Mutating an antibody Fv against a Pseudomonas DUF6129 family protein

The starting design is an antibody Fv whose heavy and light chains both rest on a DUF6129 family protein from an unclassified Pseudomonas. Every structure and every effect on binding described here is computed, not measured.

Target sequence: MIEPHQLDRVILAVEENGLDEALIARLRGEHPGVHFTCCSDDDIAASARAVAERPAFNVYLVNSSSHCLALTNDLDAASGMVLAYITEA

Starting design: VH: QVQLQQSGPELVRPGASVKMSCKASGYTLNLPTMHWVKQRPGQALEWIGMIATEDGDTTLNQKFRGKATLNVDKSSNTAYMQLSSLTSEDSAVYYCARTSIFYSYWGQGTTLTVSS VL: DIQMTQSPASLSASVGETVTITCRASENIILLLTWYQQKQGKSPQLLVYNAYDRAEGVPSRFSGSGSGTQFSLKINSLQPEDFGGYFCQHSRKRVRTFGGGTKLEVK

A model of the two together, with the target as the first chain:
């Protein structure tokens, strides 16, 4: 389960600081039990819908409590966030 | 569950073209892209390009522009790569690969030998 | 295009040793770095994604680190099955590139 304020705080932190090794460690400590990862936006299916759209990245939620990882829009089912970075042309 | 089955080895003459295939099988996945990779014997992996399976949007490494053409047939879950104007430099193993956020699936490779 | 400089190109080591392979990107790739392992005559296999995350089934003796332009793969206490090829790849831009590879050979 991810609360809406957690999503907002993660987005703010990434935009203010840039995502790097130190920030990932901080986010994992501040949001125990939430999995954080990133990918190229090219790795996201065109049919998926982001829960937040930002200039540099879109945010997707994942449910990792089952035998596989799946995208979700349901904060209550979510156990992780994916920051999908928009690739430059 | 996802398997990528590539077409068999090819032996061709210089100047010819070849078309190789990569069929996804097992459980149907809504994966966004198919990638193609070249590897000459004992050499590094070389990224050729990718094609979006939804709309066929293609991105190629500039080195392969005019050499490689990528296509996808959604109805058969099969991706194709055509290589044209073959030379001995095109002799290599060619892989297809599909990526998701957490997983990477690779075909077994297609060996291309260009010999006079 | 982003260039990936991987080092060393080849490395000889004994079982039980610890080794480190590095990749440097020509520009900031955030955490968008993947490590692949390739055994002789086989297709590459995913080892680490997102610079840090081990793929399913990958032993904990493999660890990735770094961000931005400098990345490392560390293999603690080498096992016989670890010898082979290692490649990094970025996905920061639409045109992906691989590092030149590292051949890890038994001493």
């Amino acid at each position: 389960m991810i609360e809406p304020h957690q999503l907002d705080r993660v987005i703010l932190a990434v935009e203010e600081n840039g995502l790097d090794e130190a920030l990932i460690a901080r986010l994992r400590g501040e949001h125990p039990g939430v999995h954080f990862t990133c990918c190229s936006d090219d790795d996201i299916a065109a049919s998926a819908r982001a829960v937040a759209e930002r200039p540099a990245f879109n945010v997707y939620l994942v449910n990792s409590s089952s035998h596989c990882l799946a995208l979700t829009n349901d904060l209550d089912a979510a156990s992780g966030m994916v920051l999908a970075y928009i690739t430059e042309a | 569950q996802v398997q990528l089955q590539q077409s068999g080895p090819e032996l061709v003459r210089p100047g010819a073209s070849v078309k190789m295939s990569c069929k996804a099988s097992g459980y149907t996945l809504n994966l966004p892209t198919m990638h193609w990779v070249k590897q000459r014997p004992g050499q590094a992996l070389e990224w050729i390009g990718m094609i979006a399976t939804e709309d066929g949007d293609t991105t190629l490494n500039q080195k392969f522009r005019g050499k490689a053409t990528l296509n996808v047939d959604k109805s058969s879950n099969t991706a194709y790569m055509q290589l044209s104007s073959l030379t001995s430099e095109d002799s290599a193993v060619y892989y297809c690969a599909r990526t998701s956020i957490f997983y990477s699936y690779w075909g077994q490779g297609t060996t291309l030998t260009v010999s006079s | 295009d982003i260039q990936m400089t991987q080092s060393p190109a080849s490395l000889s080591a004994s079982v039980g040793e610890t080794v480190t392979i590095t990749c440097r990107a020509s520009e900031n790739i955030i955490l968008l770095l993947t490590w692949y392992q390739q055994k002789q005559g086989k297709s590459p296999q995913l080892l680490v994604y997102n610079a840090y995350d081990r793929a399913e089934g990958v032993p904990s003796r493999f660890s990735g680190s770094g961000s931005g332009t400098q990345f490392s793969l560390k293999i603690n206490s080498l096992q016989p099955e670890d010898f082979g090829g290692y490649f990094c790849q970025h996905s920061r831009k639409r045109v992906r590139t691989f590092g030149g590879g590292t051949k890890l050979e038994v001493k």

Numbering runs sequentially along each chain. Antibody residues are labelled heavy or light, and unlabelled residues belong to the target.

In CDR-H3, heavy Ile101 and Phe102 lie against a largely nonpolar surface that includes Ile44, Val62, Leu69 and Val82. In CDR-L1, light Ile30, Leu31 and Leu32 cover Leu19, Cys38, Cys39 and Tyr85. Arginines in CDR-L3 pair with the acidic Asp42, Asp43 and Glu88. Each new design is made from the best so far, the incumbent, and compared with it.

Heavy T99V with light L31I and Y52F appears to have no real effect on predicted binding. In CDR-H3, heavy Val99 lacks the hydroxyl with which threonine hydrogen bonds to Asp43. Light Ile31 adds contact with Asp20, and light Phe52 in CDR-L2 reaches Ile24 as well as Glu21. The gains and the loss may cancel, and the starting design stays.

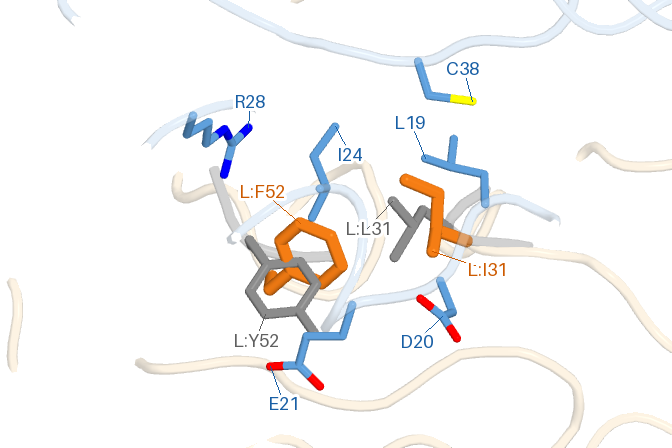
Light L31I and Y52F near Leu19, Asp20, Glu21 and Ile24, with old side chains gray, new ones orange and target residues blue. These views use one predicted model apiece and draw its polar contacts as dashes; only those that persist from model to model count as bonds in the text.

For the variant with heavy F102W and light I30R and D53T, predicted affinity falls sharply. Heavy Trp102 hydrogen bonds to Thr37 and extends to Ala70 and Leu71, but light Arg30 loses the nonpolar contact with Leu19. Light Thr53 gives up a salt bridge to Arg28 and a hydrogen bond to Thr37. The larger ring's extra reach does not rescue this combination.

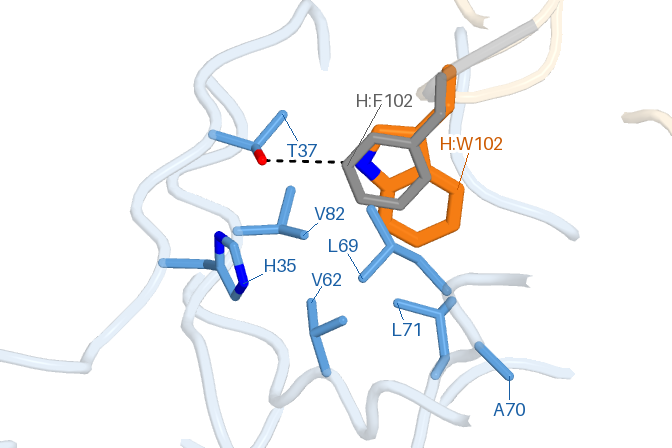
Heavy F102W with Thr37, Val62, Leu69, Ala70 and Leu71.

The design combining heavy F102L with light Y52R and R96N has a much lower predicted affinity. No reliable complex emerges, so only the old contacts can guide us. Leucine removes the ring lying on Thr37, Val62 and Leu69, and neutral asparagine cannot reproduce the salt bridges from light Arg96 to Asp42 and Asp43. Either could matter, as could the new charge near Glu21.

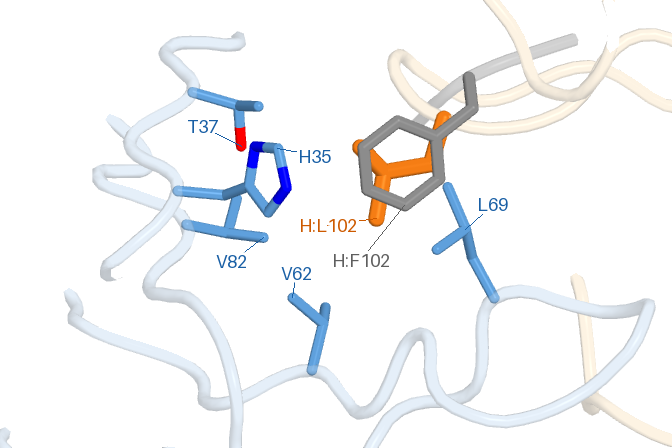
Heavy F102L with Thr37, Val62 and Leu69.

Heavy S100K with light L31I and R94Y is expected to lower affinity. Heavy Ser100 only brushes Asp43, and lysine finds no stable partner despite its opposite charge. Light Ile31 gains Ile24, while light Tyr94 trades a salt bridge with Asp42 for packing there and along Thr87, Glu88 and Ala89, plus a backbone hydrogen bond. Broader contact need not mean a better design.

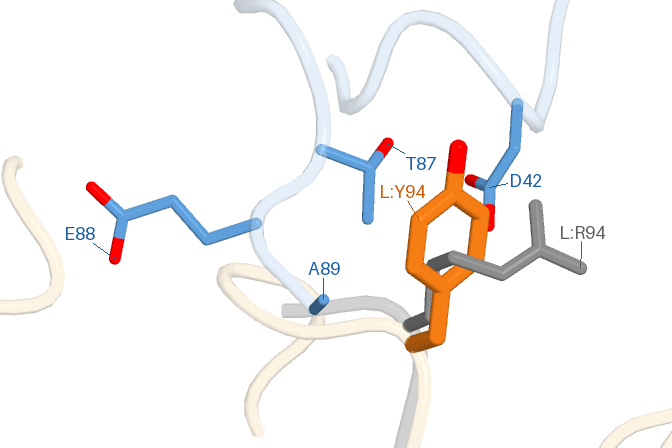
Light R94Y with Asp42, Thr87, Glu88 and Ala89.

Heavy I101P with light I30Q and L32D appears to impair predicted binding severely. The antibody has no dependable placement. Proline shortens and constrains a residue that sat against Cys39, Ile44 and Val82, while glutamine and aspartate bring polar groups to the patch around Leu19, Cys38 and Tyr85. Covering such groups without hydrogen bond partners is generally costly.

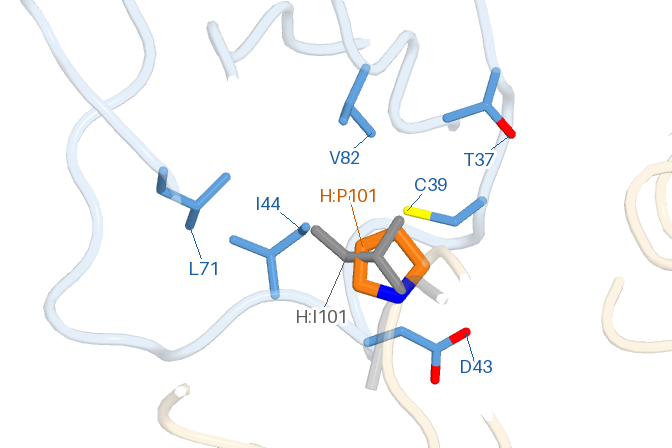
Heavy I101P with Cys39, Ile44 and Val82.

With heavy T99Y and light L32I and S91N, predicted affinity drops steeply. The docking is again uncertain. Tyrosine is much bulkier than the threonine bonded to Asp43, and isoleucine moves the branch point of the side chain covering Cys38, Cys39 and Tyr85. Asparagine enlarges a CDR-L3 serine that skims Ser40 and Thr87. Crowding is a plausible cause.

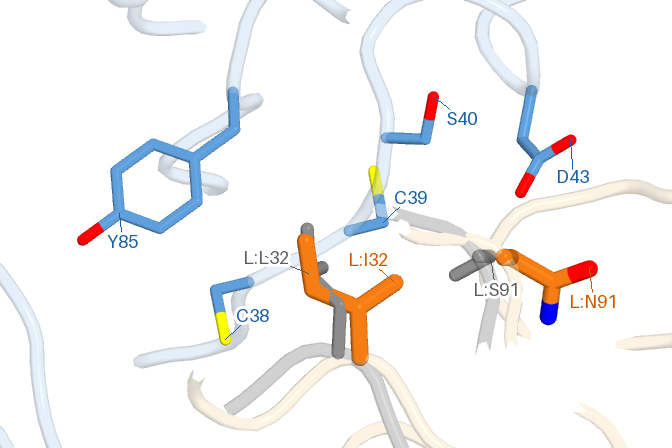
Light L32I and S91N with Cys38, Cys39, Ser40 and Tyr85.

The design carrying heavy F102H with light L31I and Y52F has a higher predicted affinity. Heavy His102 keeps Thr37 and Leu69 but leaves Val62, and the light mutations again add Asp20 and Ile24. Light Arg92 loses its salt bridge to Glu88. The same light pair made no net difference alongside heavy T99V, so the gain could reflect the histidine, the retained heavy Thr99, or both. All three mutations enter the new incumbent.

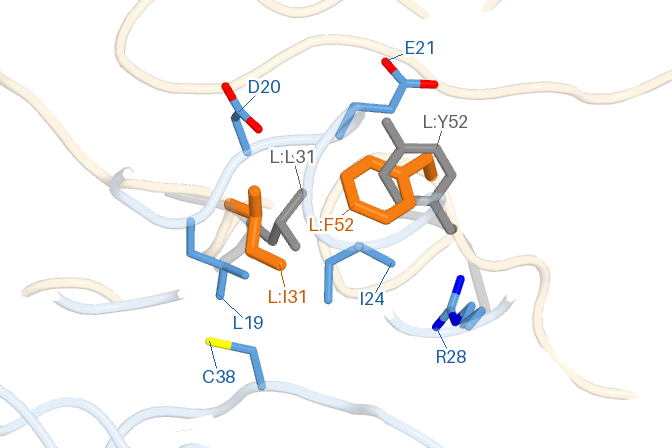
Light L31I and Y52F with Leu19, Asp20, Glu21, Ile24 and Cys38.

Heavy I101K with light S91R and R94G is expected to weaken binding greatly. The complex cannot be placed with confidence. Lysine puts a charge where isoleucine meets Thr37, Ile44 and Val82, arginine adds bulk near Ser40, and glycine removes the side chain now resting on Ala89. The buried charge is one likely liability.

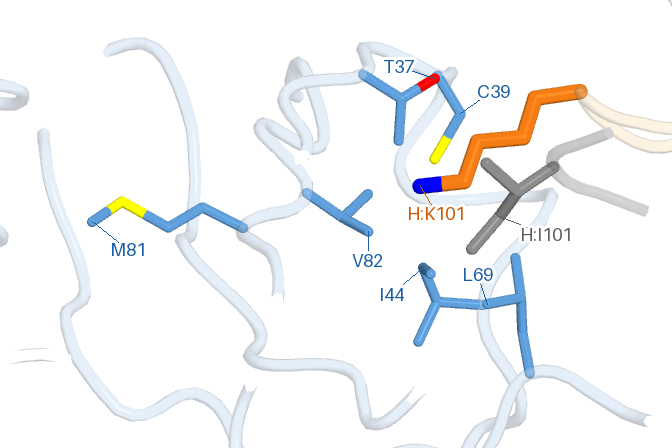
Heavy I101K laid onto the earlier design's pose, with Thr37, Ile44 and Val82.

Heavy Y103K with light F52E and R96K appears to damage predicted binding badly. No trustworthy arrangement is found. Heavy Tyr103 hardly reaches the target, but glutamate at light 52 would face the like charge of Glu21 and abandon the ring's packing on Ile24. Lysine at light 96 keeps the charge, yet may not span Asp42 and Asp43 as arginine's broad tip does.

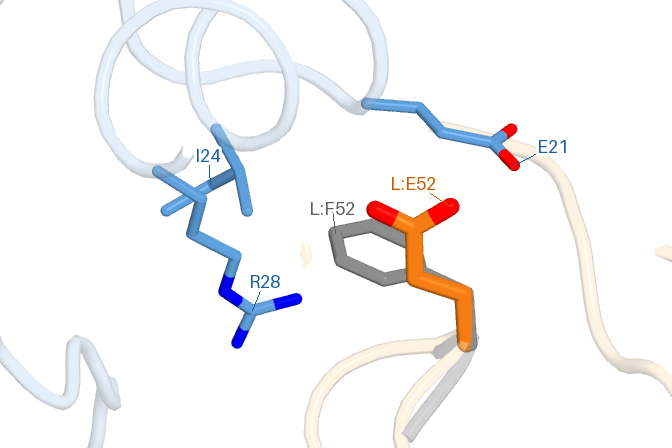
Light F52E laid onto the earlier design's pose, with Glu21, Ile24 and Arg28.

For the light I31L, F52Q and R94E variant, predicted affinity stays about level. Light Leu31 keeps its neighbors and adds Ile24, while light Gln52 exchanges packing for a hydrogen bond to Arg28. Light Glu94 lies along Glu88 and Ala89 and forms a backbone hydrogen bond. Tolerance of this charge reversal suggests that light 94 need not be positive. The incumbent is unchanged.

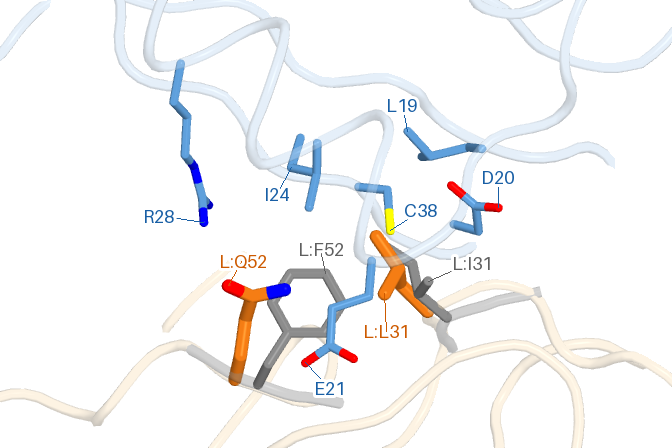
Light I31L and F52Q with Leu19, Asp20, Glu21, Ile24 and Arg28.

The light I31T, L32V and S91Y design has a far lower predicted affinity. Its position on the target is unresolved. Threonine and valine shrink the nonpolar cover over Leu19, Cys38, Cys39 and Tyr85, and tyrosine puts a large ring near Ser40. This may leave gaps in one place and crowding in another.

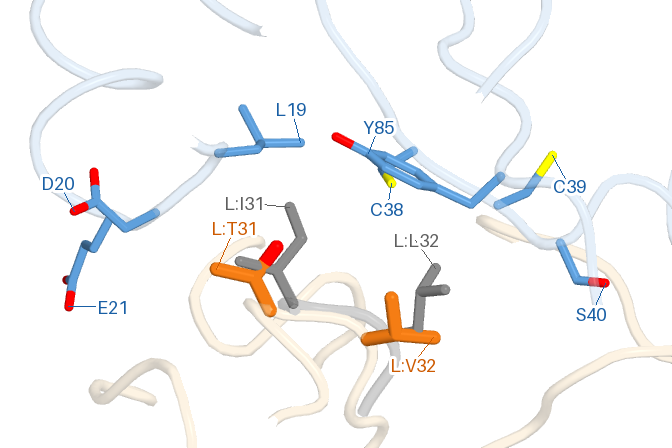
Light I31T and L32V laid onto the earlier design's pose, with Leu19, Cys38, Cys39 and Tyr85.

Heavy P32L with light R92Q and R94H is expected to reduce affinity substantially. In CDR-H1, leucine only grazes Asp43, Ile44 and Ala45, where proline sat snugly. Light Gln92 touches Thr87 but loses the hydrogen bond to the Ile86 backbone, and light His94 shifts from Ala89 to Asp42. CDR-L1 also sheds contacts with Leu19 and Cys38, suggesting a disturbance beyond the mutated sites.

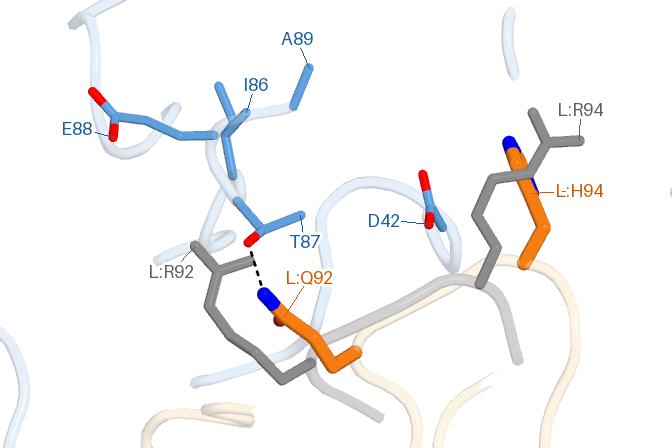
Light R94H and R92Q with Asp42, Ile86, Thr87, Glu88 and Ala89.

Heavy S100Y with light Y49F and D53L appears to improve predicted binding. Heavy Tyr100 hydrogen bonds to the Leu69 backbone, where serine had no lasting contact. Nearby, heavy Ile101 gains a backbone hydrogen bond with Asp43, and heavy Tyr103 settles on Leu69 as heavy His102 leaves it. Framework residue light 49 remains marginal to Thr37, and light Leu53 forfeits the Arg28 salt bridge. Better seating of CDR-H3 may explain the gain, though no mutation is tested alone. All three are carried forward.

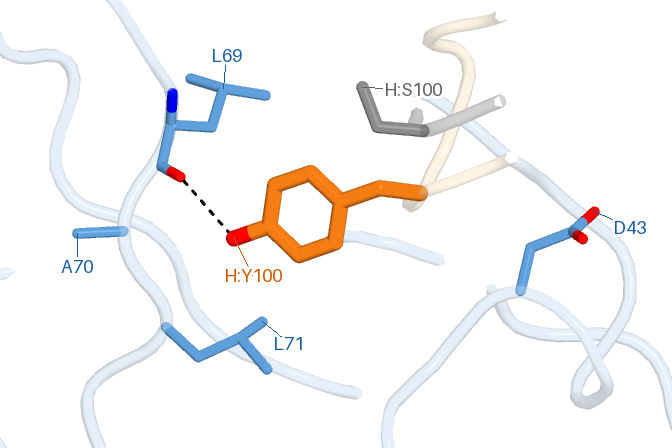
Heavy S100Y with Asp43, Leu69, Ala70 and Leu71.

With heavy T33R and Y100K and light L32V, predicted affinity falls a long way. No convincing complex forms. The mutations replace the threonine bonded to the Asp42 backbone and the tyrosine bonded to Leu69, and trim the leucine over Cys38, Cys39 and Tyr85. Positive charge near an acidic loop seems no substitute for fit.

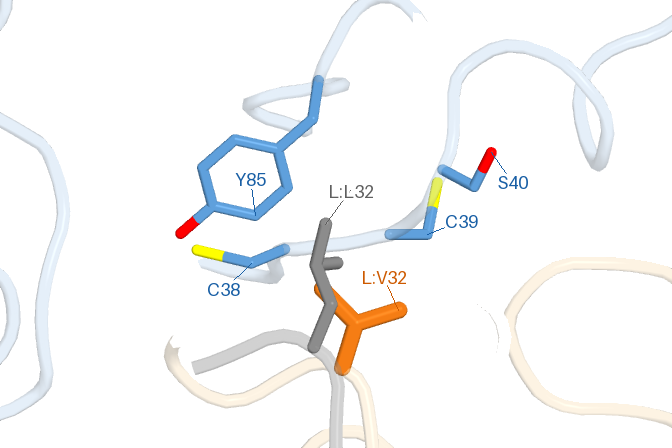
Light L32V with Cys38, Cys39, Ser40 and Tyr85.

The design with heavy I101K and light I31T and L53F has a much lower predicted affinity. It too lacks a credible placement. Lysine brings charge to the contact with Leu69 and Val82, threonine brings a hydroxyl toward Leu19 and Cys38, and phenylalanine enlarges a residue at the fringe of Arg28 and Phe36. The first two recur from other poor designs, which casts suspicion on them without isolating either.

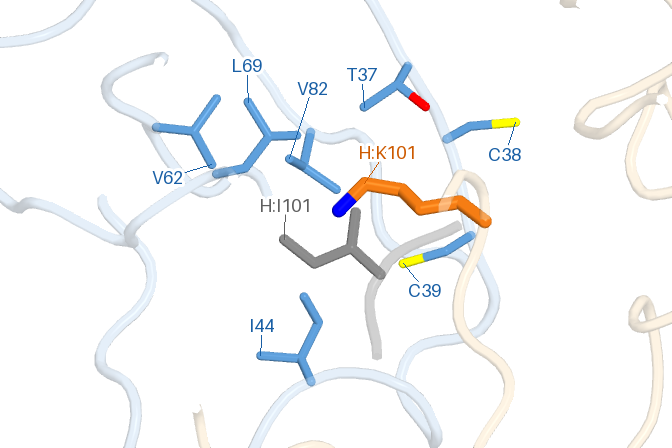
Heavy I101K laid onto the earlier design's pose, with Ile44, Leu69 and Val82.

The best design overall carries heavy S100Y and F102H with light L31I, Y49F, Y52F and D53L. It is predicted to bind better than the start, and its modelled interface is confident.

Final design: VH: QVQLQQSGPELVRPGASVKMSCKASGYTLNLPTMHWVKQRPGQALEWIGMIATEDGDTTLNQKFRGKATLNVDKSSNTAYMQLSSLTSEDSAVYYCARTYIHYSYWGQGTTLTVSS VL: DIQMTQSPASLSASVGETVTITCRASENIIILLTWYQQKQGKSPQLLVFNAFLRAEGVPSRFSGSGSGTQFSLKINSLQPEDFGGYFCQHSRKRVRTFGGGTKLEVK

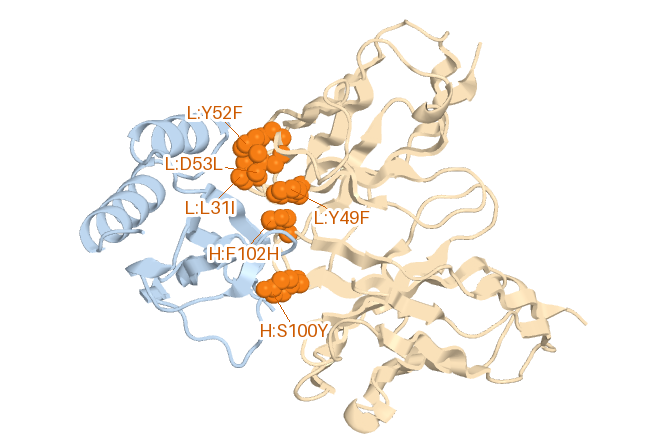
The whole final complex, with the target pale blue, the binder pale orange and side chains that differ from the start as orange spheres.

The predictions favor a close nonpolar fit supported by specific polar contacts. They keep heavy Ile101 against Leu69 and Val82, heavy Pro32 against Asp43 to Ala45, and light Ile30, Ile31 and Leu32 over Leu19, Cys38, Cys39 and Tyr85, with leucine also acceptable at light 31. The preferred combination has tyrosine at heavy 100 bonding to the Leu69 backbone, histidine at heavy 102 bonding to Thr37, and phenylalanine at light 52 on Glu21 and Ile24.

Around Asp42 and Asp43, the predictions favor arginine at light 96 and small hydrogen bonding threonines at heavy 33 and 99, with light Arg92 holding the Ile86 backbone. Light 94 looks more permissive, and the Arg28 salt bridge seems dispensable. Changes to avoid are lysine at heavy 100 or 101, polar residues at light 30 to 32, replacement of light Leu32 or Arg96, and extra bulk at light Ser91. Each appears only in designs predicted to bind worse, though always alongside other mutations.